# Changing a helical minibinder against YhbY

The target is YhbY, a ribosome assembly RNA-binding protein from Pseudomonadota: MSTLLTSAQTRFLRGQAHDLKAMLQVGGKGVTDALVAEIDLALEHHELIKVKVAAEDREARDAMISDLADRTGAALVQRIGHTAVLYRQSKDKRQIVLPRN

The starting design is a minibinder of 81 residues: MNILEYIAVQAAKSKTRAEFARYAFEFHRELKAYRAAGMEEGLDLARQIDEIMKMYVEDGDPEHREEFDELLERYRRLMNQ

Predicted starting complex, target first:
């Protein structure tokens, strides 16, 4: 199950995320179960998070980001340089109001 | 040509990371003013340019420079310079 966003919603979220600081770093150990659990909690608390991803090259980094998004059910809002922005609606405390389009 | 595009083009022409950094700082400042004025044209791409410029200034990674060049090309196409 994954979060689906329209283009307008994705642009809106990128704007919301621009001033965020990265809250987690994904290291060379890859996308571990412990990391997935940590990201899952962060998404539930914040809905929109920015993470730094360390990898050997761009292909490895993109693969790790995709894997992380898939395993948490998050939408990949932005991938730029070494950072990714992930979004998932909170089950308990919805905070961000997405545009309808 | 708007001011954001002009600054980014100057950064692209820079010969040193220090020169690039000066334009990156100016770009960030002007982007804040652009947002404060409520201007929205090209804002999504301008934000992405701001982010990648900062990363390149911080680490000098050629991948970030290449990504900056790609984003600037898209920005220039969008703005019909």
């Amino acid at each position: 199950m994954s979060t689906l966003l329209t283009s307008a919603q994705t642009r809106f979220l990128r704007g919301q995320a621009h001033d965020l600081k990265a809250m987690l770093q994904v290291g060379g150990k890859g996308v571990t179960d412990a990391l997935v659990a940590e990201i899952d909690l962060a998404l539930e608390h914040h809905e929109l998070i920015k993470v730094k991803v360390a990898a050997e090259d761009r292909e490895a980094r993109d693969a790790m980001i995709s894997d992380l998004a898939d395993r948490t059910g998050a939408a990949l809002v932005q991938r730029i340089g070494h950072t990714a922005v992930l979004y998932r609606q909170s089950k308990d405390k919805r905070q961000i109001v997405l545009p309808r389009n | 040509m708007n001011i954001l595009e002009y600054i980014a083009v100057q950064a692209a022409k820079s010969k040193t990371r220090a020169e690039f950094a000066r334009y990156a700082f100016e770009f960030h400042r002007e982007l804040k003013a652009y947002r404060a004025a409520g201007m929205e044209e090209g804002l999504d791409l301008a934000r992405q340019i701001d982010e990648i410029m900062k990363m390149y200034v911080e680490d000098g990674d050629p991948e970030h420079r290449e990504e900056f060049d790609e984003l600037l090309e898209r920005y220039r196409r969008l703005m019909n310079q």

The site on the target includes helical residues R11, R14, G15, H18, R58 and R61, strand residues K50, K52, Q78, R79, I80 and T83, and loop residues D19, G81 and H82. The binder faces it mainly with helices 3 and 4.

All structures and shifts in binding described here are computed predictions, not laboratory observations. Each mutant is compared with the parent sequence, meaning the best design so far.

## E51L

Q: Binder E51, in helix 3, forms a salt bridge with target K50 and rests against target H18 and I80. What happens when it becomes leucine?

A: Computed binding goes down sharply, and the model cannot place the mutant reliably. Leucine could suit the nonpolar I80, but it probably leaves K50 without a charge partner.

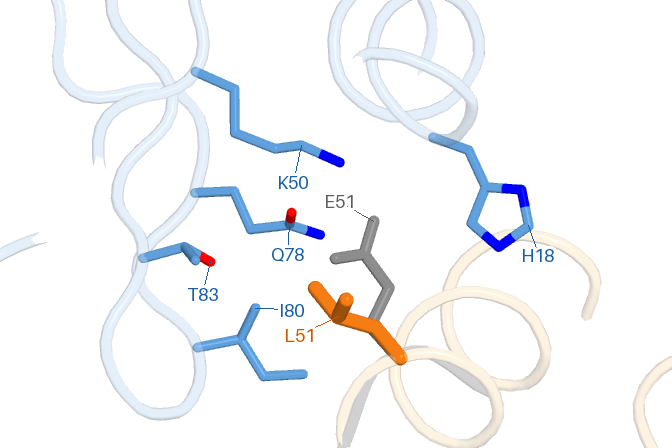
E51L is laid onto the parent's pose, with the old side chain gray, the new one orange, and target H18, K50, Q78, I80 and T83 blue. Each close-up shows one of several predicted models, with close polar atoms joined by dashes; a bond that most other predictions lack is treated as absent in the text.

## E51N

Q: How does the polar asparagine fare in place of binder E51, beside target K50?

A: This mutant is expected to be a much weaker binder, and its position is uncertain. Asparagine and leucine are both neutral and shorter than glutamate, which suggests that charge, reach or both matter here.

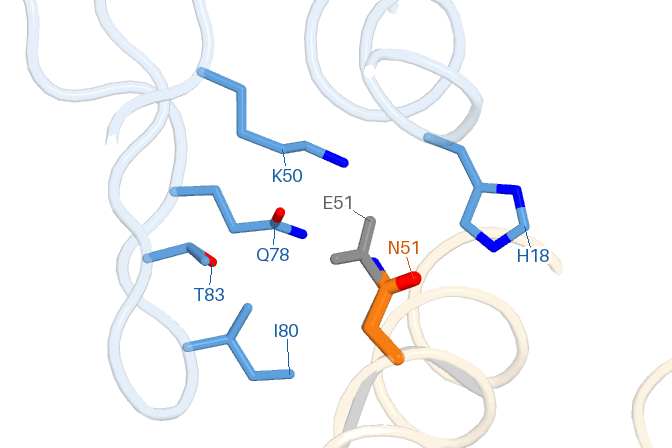
E51N is overlaid on the parent's pose near target H18, K50 and I80.

## E67Y

Q: Binder E67, in helix 4, pairs with target R79, touches target I80 and hydrogen-bonds to the backbone of target G81. What does tyrosine do here?

A: The result is a large predicted loss, with no dependable bound structure. Tyrosine cannot form the salt bridge, and its ring may fit poorly so near the target backbone.

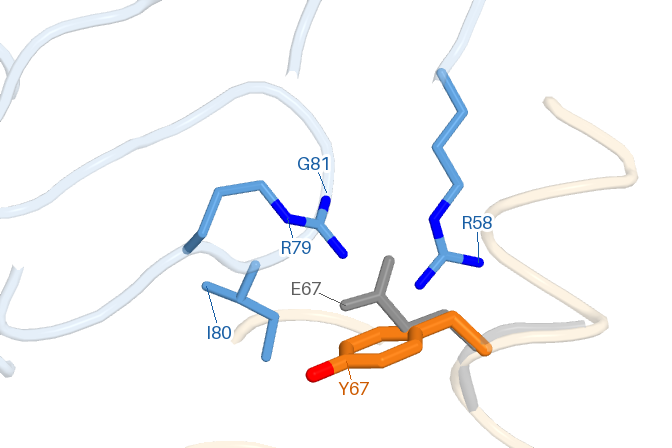
E67Y is superimposed on the parent's pose beside target R58, R79, I80 and G81.

## D44E

Q: Binder D44, in helix 3, lies against target R11 and forms a salt bridge with target R14. What follows from lengthening it to glutamate?

A: Computed binding goes down, and the model settles on no clear arrangement. Since the charge is unchanged, the placement of the carboxylate seems to matter.

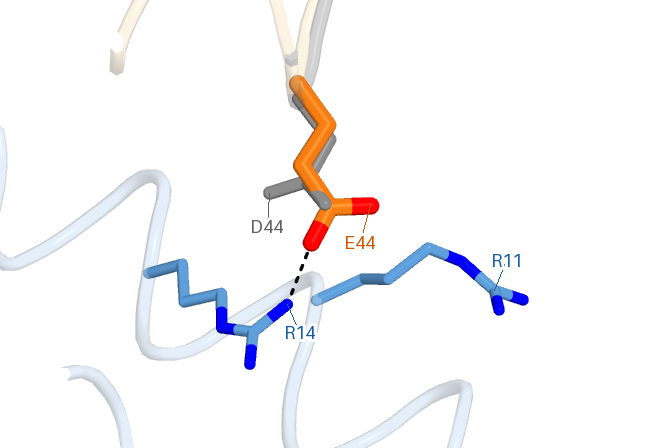
D44E is shown with target R11 and R14.

## M55H

Q: Binder M55, in helix 3, nestles against target I80, G81 and T83. How does histidine compare?

A: By the model, the mutant is far less likely to bind. No trustworthy complex emerges, but a rigid ring may be unable to follow a surface that flexible methionine can.

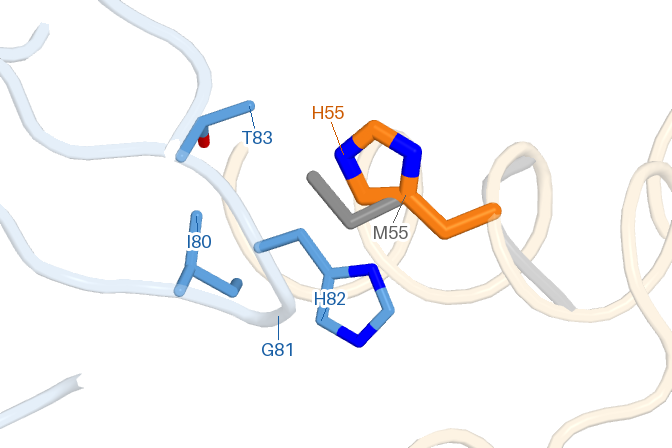
M55H is laid onto the parent's pose by target I80, G81, H82 and T83.

## D50N

Q: Binder D50, in helix 3, hydrogen-bonds to target H18. What is the effect of its amide counterpart, asparagine?

A: The change is predicted to diminish binding, and it leaves the docking uncertain. The two side chains are similar in shape, so H18 may prefer a charged hydrogen-bond acceptor.

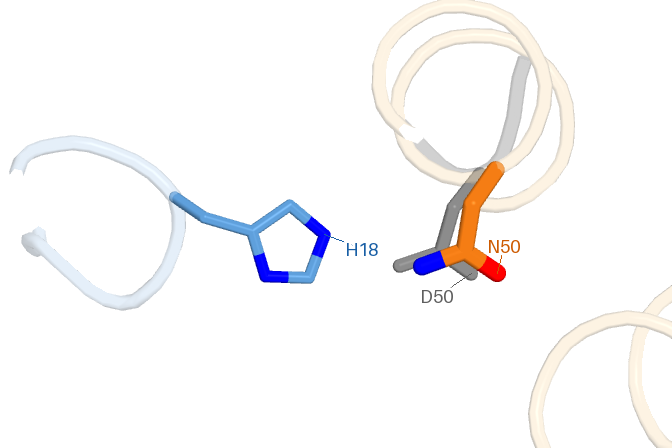
D50N appears next to target H18.

## E63N

Q: Binder E63, in helix 4, leans on target R58 and forms a salt bridge with target R61. What if it becomes asparagine?

A: Computed binding falls steeply, and the new contacts cannot be read with confidence. Either the missing charge or the shorter reach could be responsible.

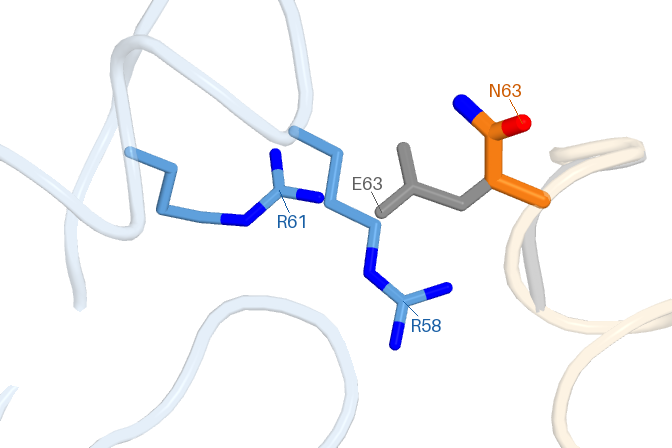
E63N is overlaid on the parent's pose with target R58 and R61.

## D44W

Q: Aromatic rings can stack against arginines. How does tryptophan do in place of binder D44, beside target R11 and R14?

A: A much weaker binder is expected, with no well-defined position on the target. Any stacking apparently fails to offset the added bulk and the loss of the acid.

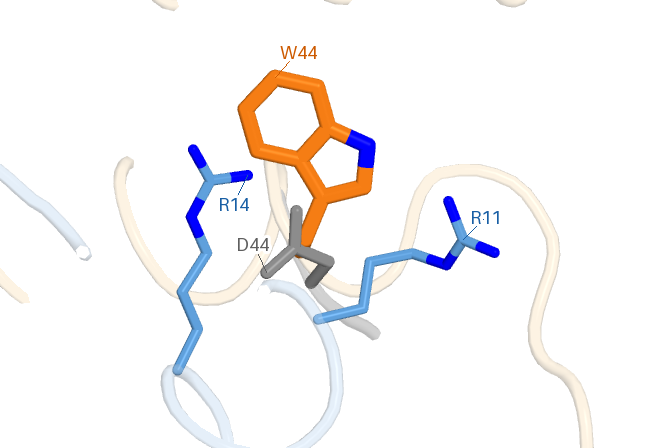
D44W is drawn beside target R11 and R14.

## E63Q

Q: Glutamine matches the length of binder E63, which contacts target R58 and R61. What does this change bring?

A: It brings a large predicted loss, again without a reliable complex. Keeping the length does not help, so negative charge is probably what both amide mutants lack.

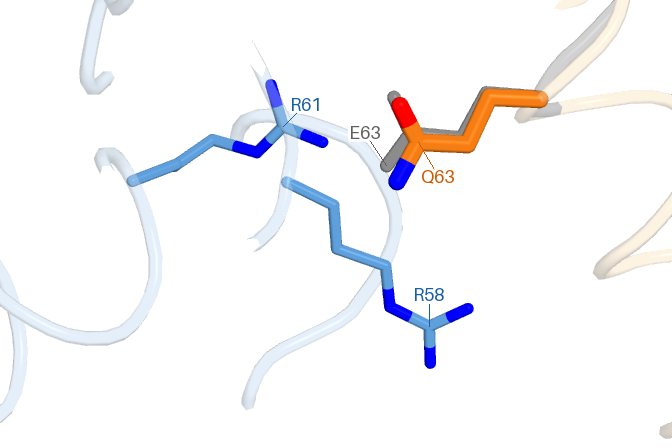
E63Q is superimposed on the parent's pose near target R58 and R61.

## H64Q

Q: Binder H64, in helix 4, sits against target G81 and H82. What happens with glutamine?

A: Computed binding stays about level, and the starting design remains the parent sequence. Q64 only grazes those residues, suggesting that close contact here contributes little.

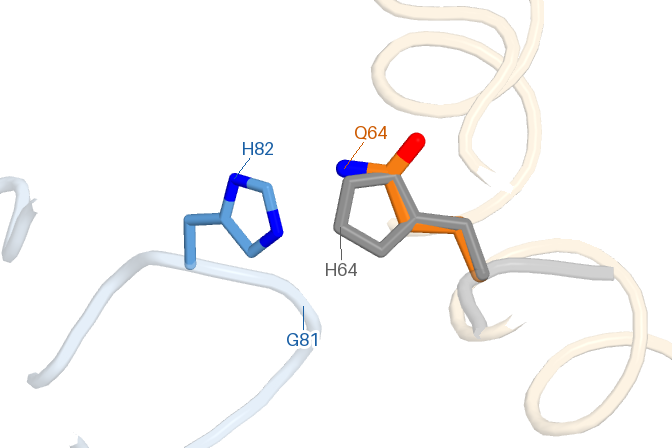
H64Q is shown with target G81 and H82.

## R47M

Q: Binder R47, in helix 3, lies across target G15 and H18. How does methionine compare?

A: The change is predicted to boost binding and enters the parent sequence. M47 keeps the same partners, and binder D50 now presses against H18 as well as hydrogen-bonding to it. Methionine probably supplies the packing without bringing positive charge to an arginine-rich helix.

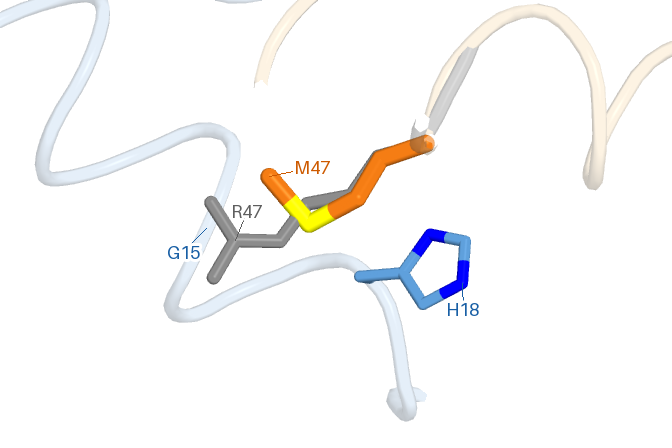
R47M appears alongside target G15 and H18.

## D44R

Q: With M47 in place, binder D44 still meets target R11 and R14. What does arginine do at this position?

A: The mutant is far less likely to bind, by the model, which finds no convincing placement for it. Repulsion from the target arginines, in place of a salt bridge, is the likely cause.

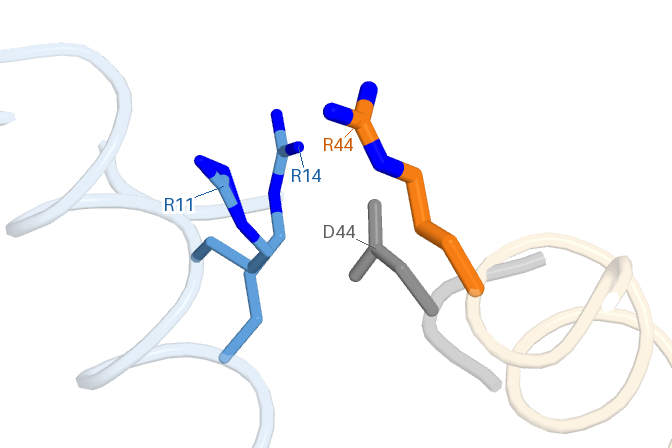
D44R is pictured with target R11 and R14.

## H64T

Q: In the current parent sequence, binder H64 touches target G81 and H82 and also hydrogen-bonds to H82. What if it becomes threonine?

A: Predicted binding is essentially unchanged, and H64 stays. T64 makes only glancing contact with H82. Together with H64Q, this points to a tolerant position.

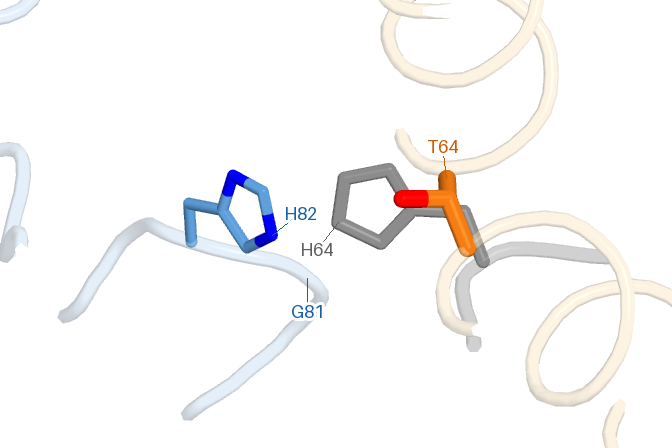
H64T is drawn near target G81 and H82.

## D50L

Q: Binder D50 both contacts and hydrogen-bonds to target H18. How does nonpolar leucine fare?

A: Computed binding goes down. L50 has no consistent partner, binder R35 loses its salt bridge with target D19, and binder M47 loses touch with target G15. The bond to H18 may help seat this whole part of the interface.

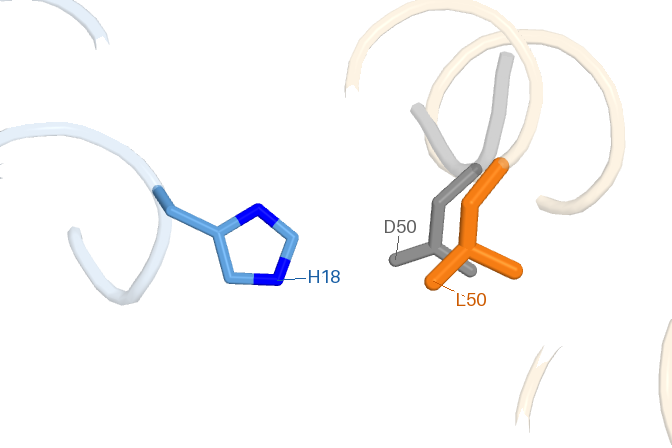
D50L is shown beside target H18.

## M55Q

Q: Binder M55 rests on target I80, G81 and T83. What is the effect of glutamine?

A: A stronger binder is expected, and Q55 joins M47 in the parent sequence. It stays against G81 and hydrogen-bonds to T83 and to the backbone of target I80 and H82. Unlike histidine, glutamine seems to have the reach and flexibility to put polar groups where this stretch can use them.

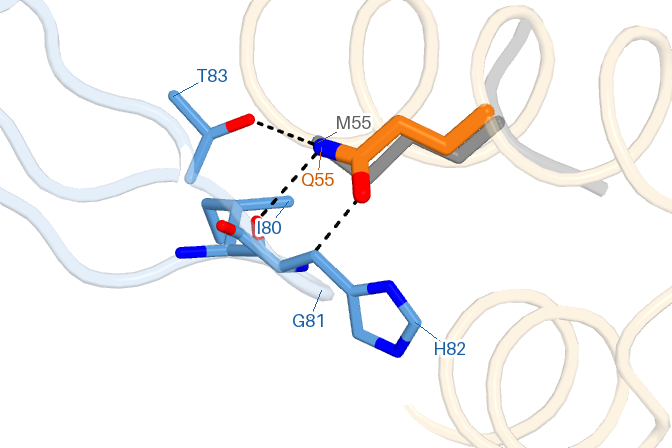
M55Q appears with target I80, G81, H82 and T83.

## D50S

Q: What happens when serine, with its small hydroxyl side chain, replaces binder D50 opposite target H18?

A: There is a predicted loss. S50 scarcely reaches H18, although binder H64 gains a hydrogen bond to target H82. Asparagine, leucine and serine all lack the carboxylate, which is plausibly what H18 favors.

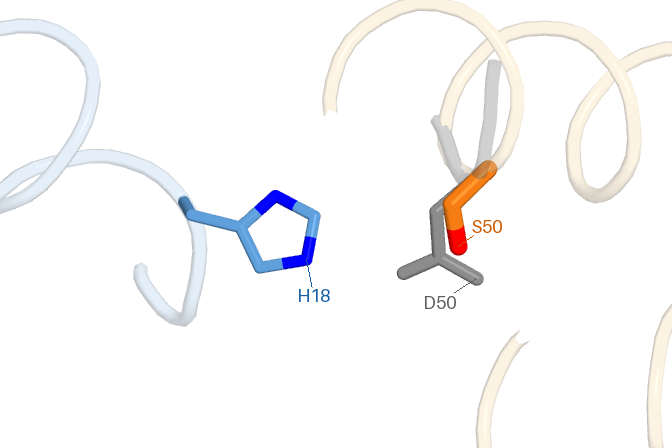
D50S is pictured next to target H18.

## M47L

Q: Binder M47 covers target G15 and H18. How does the branched leucine compare?

A: Computed binding holds roughly steady, so M47 is retained. L47 contacts H18 but not G15, and the salt bridge from binder R35 to target D19 disappears. Those contacts may be dispensable, which suggests that D50L suffers mainly from losing H18.

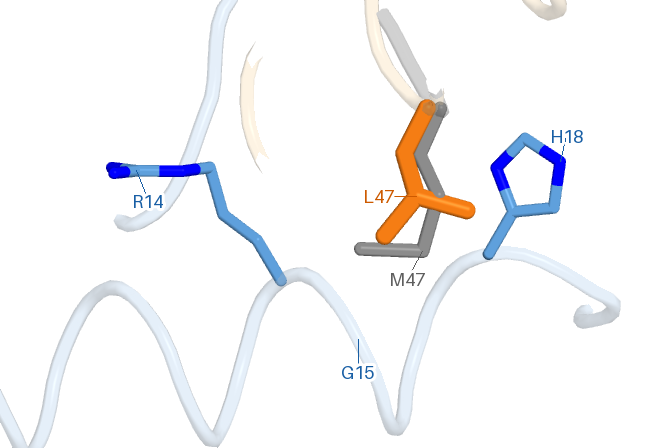
M47L is drawn with target R14, G15 and H18.

## L71Y

Q: Binder L71, in helix 4, touches target I80 in the starting design but has no consistent target contact in the current parent sequence. What does tyrosine do?

A: Computed binding goes up, and Y71 is carried forward with M47 and Q55. The new side chain lies against I80, probably because it spans a gap that leucine no longer bridges.

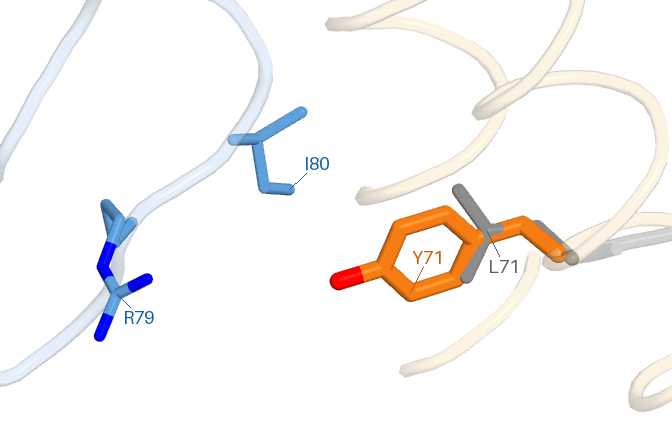
L71Y is shown near target R79 and I80.

## Q55E

Q: Binder Q55 touches target G81 and hydrogen-bonds to target T83 and the backbone of target I80 and H82. What follows from changing it to glutamate?

A: The change is predicted to diminish binding, so Q55 stays. E55 keeps the G81 and T83 contacts and gains a salt bridge with target K52, but the backbone bonds vanish. Binder Q48 picks up target R14, binder H64 replaces binder D61 in bonding to target H82, and binder Y71 loses target I80. A likely reason is that glutamate cannot donate hydrogen bonds as the amide does.

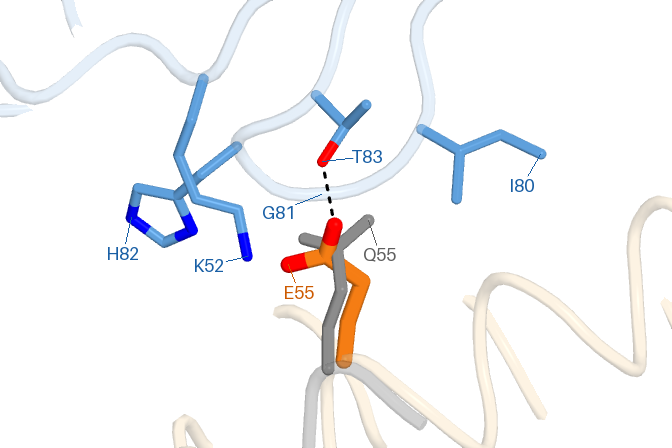
Q55E appears among target K52, I80, G81, H82 and T83.

## R47M, M55Q and L71Y together

The best design carries these three changes. It has a confidently modelled interface and is expected to be a much stronger binder than the starting design.

Its sequence is: MNILEYIAVQAAKSKTRAEFARYAFEFHRELKAYRAAGMEEGLDLAMQIDEIMKQYVEDGDPEHREEFDEYLERYRRLMNQ

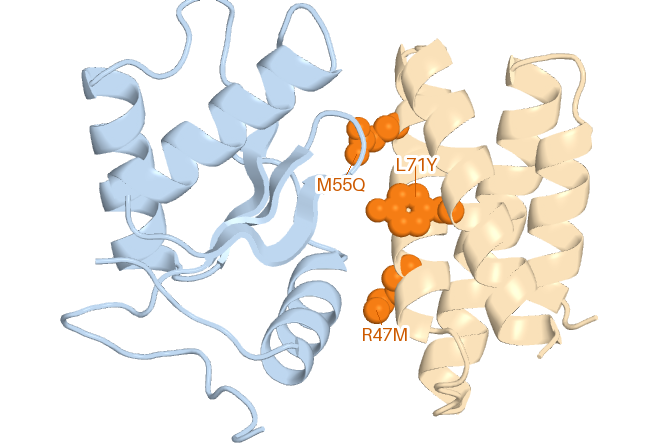
The whole final complex shows the target in pale blue and the binder in pale orange, with side chains that differ from the start as orange spheres.

## What does this target want from a binder?

The predictions favor acidic side chains facing the target's basic residues: binder D44 at target R14, binder E51 at target K50 and binder E63 at target R61. They also favor binder D50 against target H18. Binder E67 is preferred over tyrosine, though in the final design it contacts target I80 and the G81 backbone without its original salt bridge. Binder E70 pairs with target R58, but no mutant tests its contribution.

Among these charges, target I80 offers a nonpolar surface shared by binder Q48, E51, I52, E67 and Y71, and tyrosine is favored over leucine at position 71. Nearby, binder position 55 does best with glutamine, whose flexible amide can bond to the target backbone. Binder position 47 suits an uncharged, nonpolar side chain such as methionine or leucine, while position 64 accepts histidine, glutamine or threonine.

The predictions argue against neutralizing the tested acids, against lengthening, enlarging or reversing the charge of binder D44, and against histidine or glutamate at binder position 55. Even on this positively charged site, they favor keeping the backbone hydrogen bonds of Q55 over trading them for another salt bridge.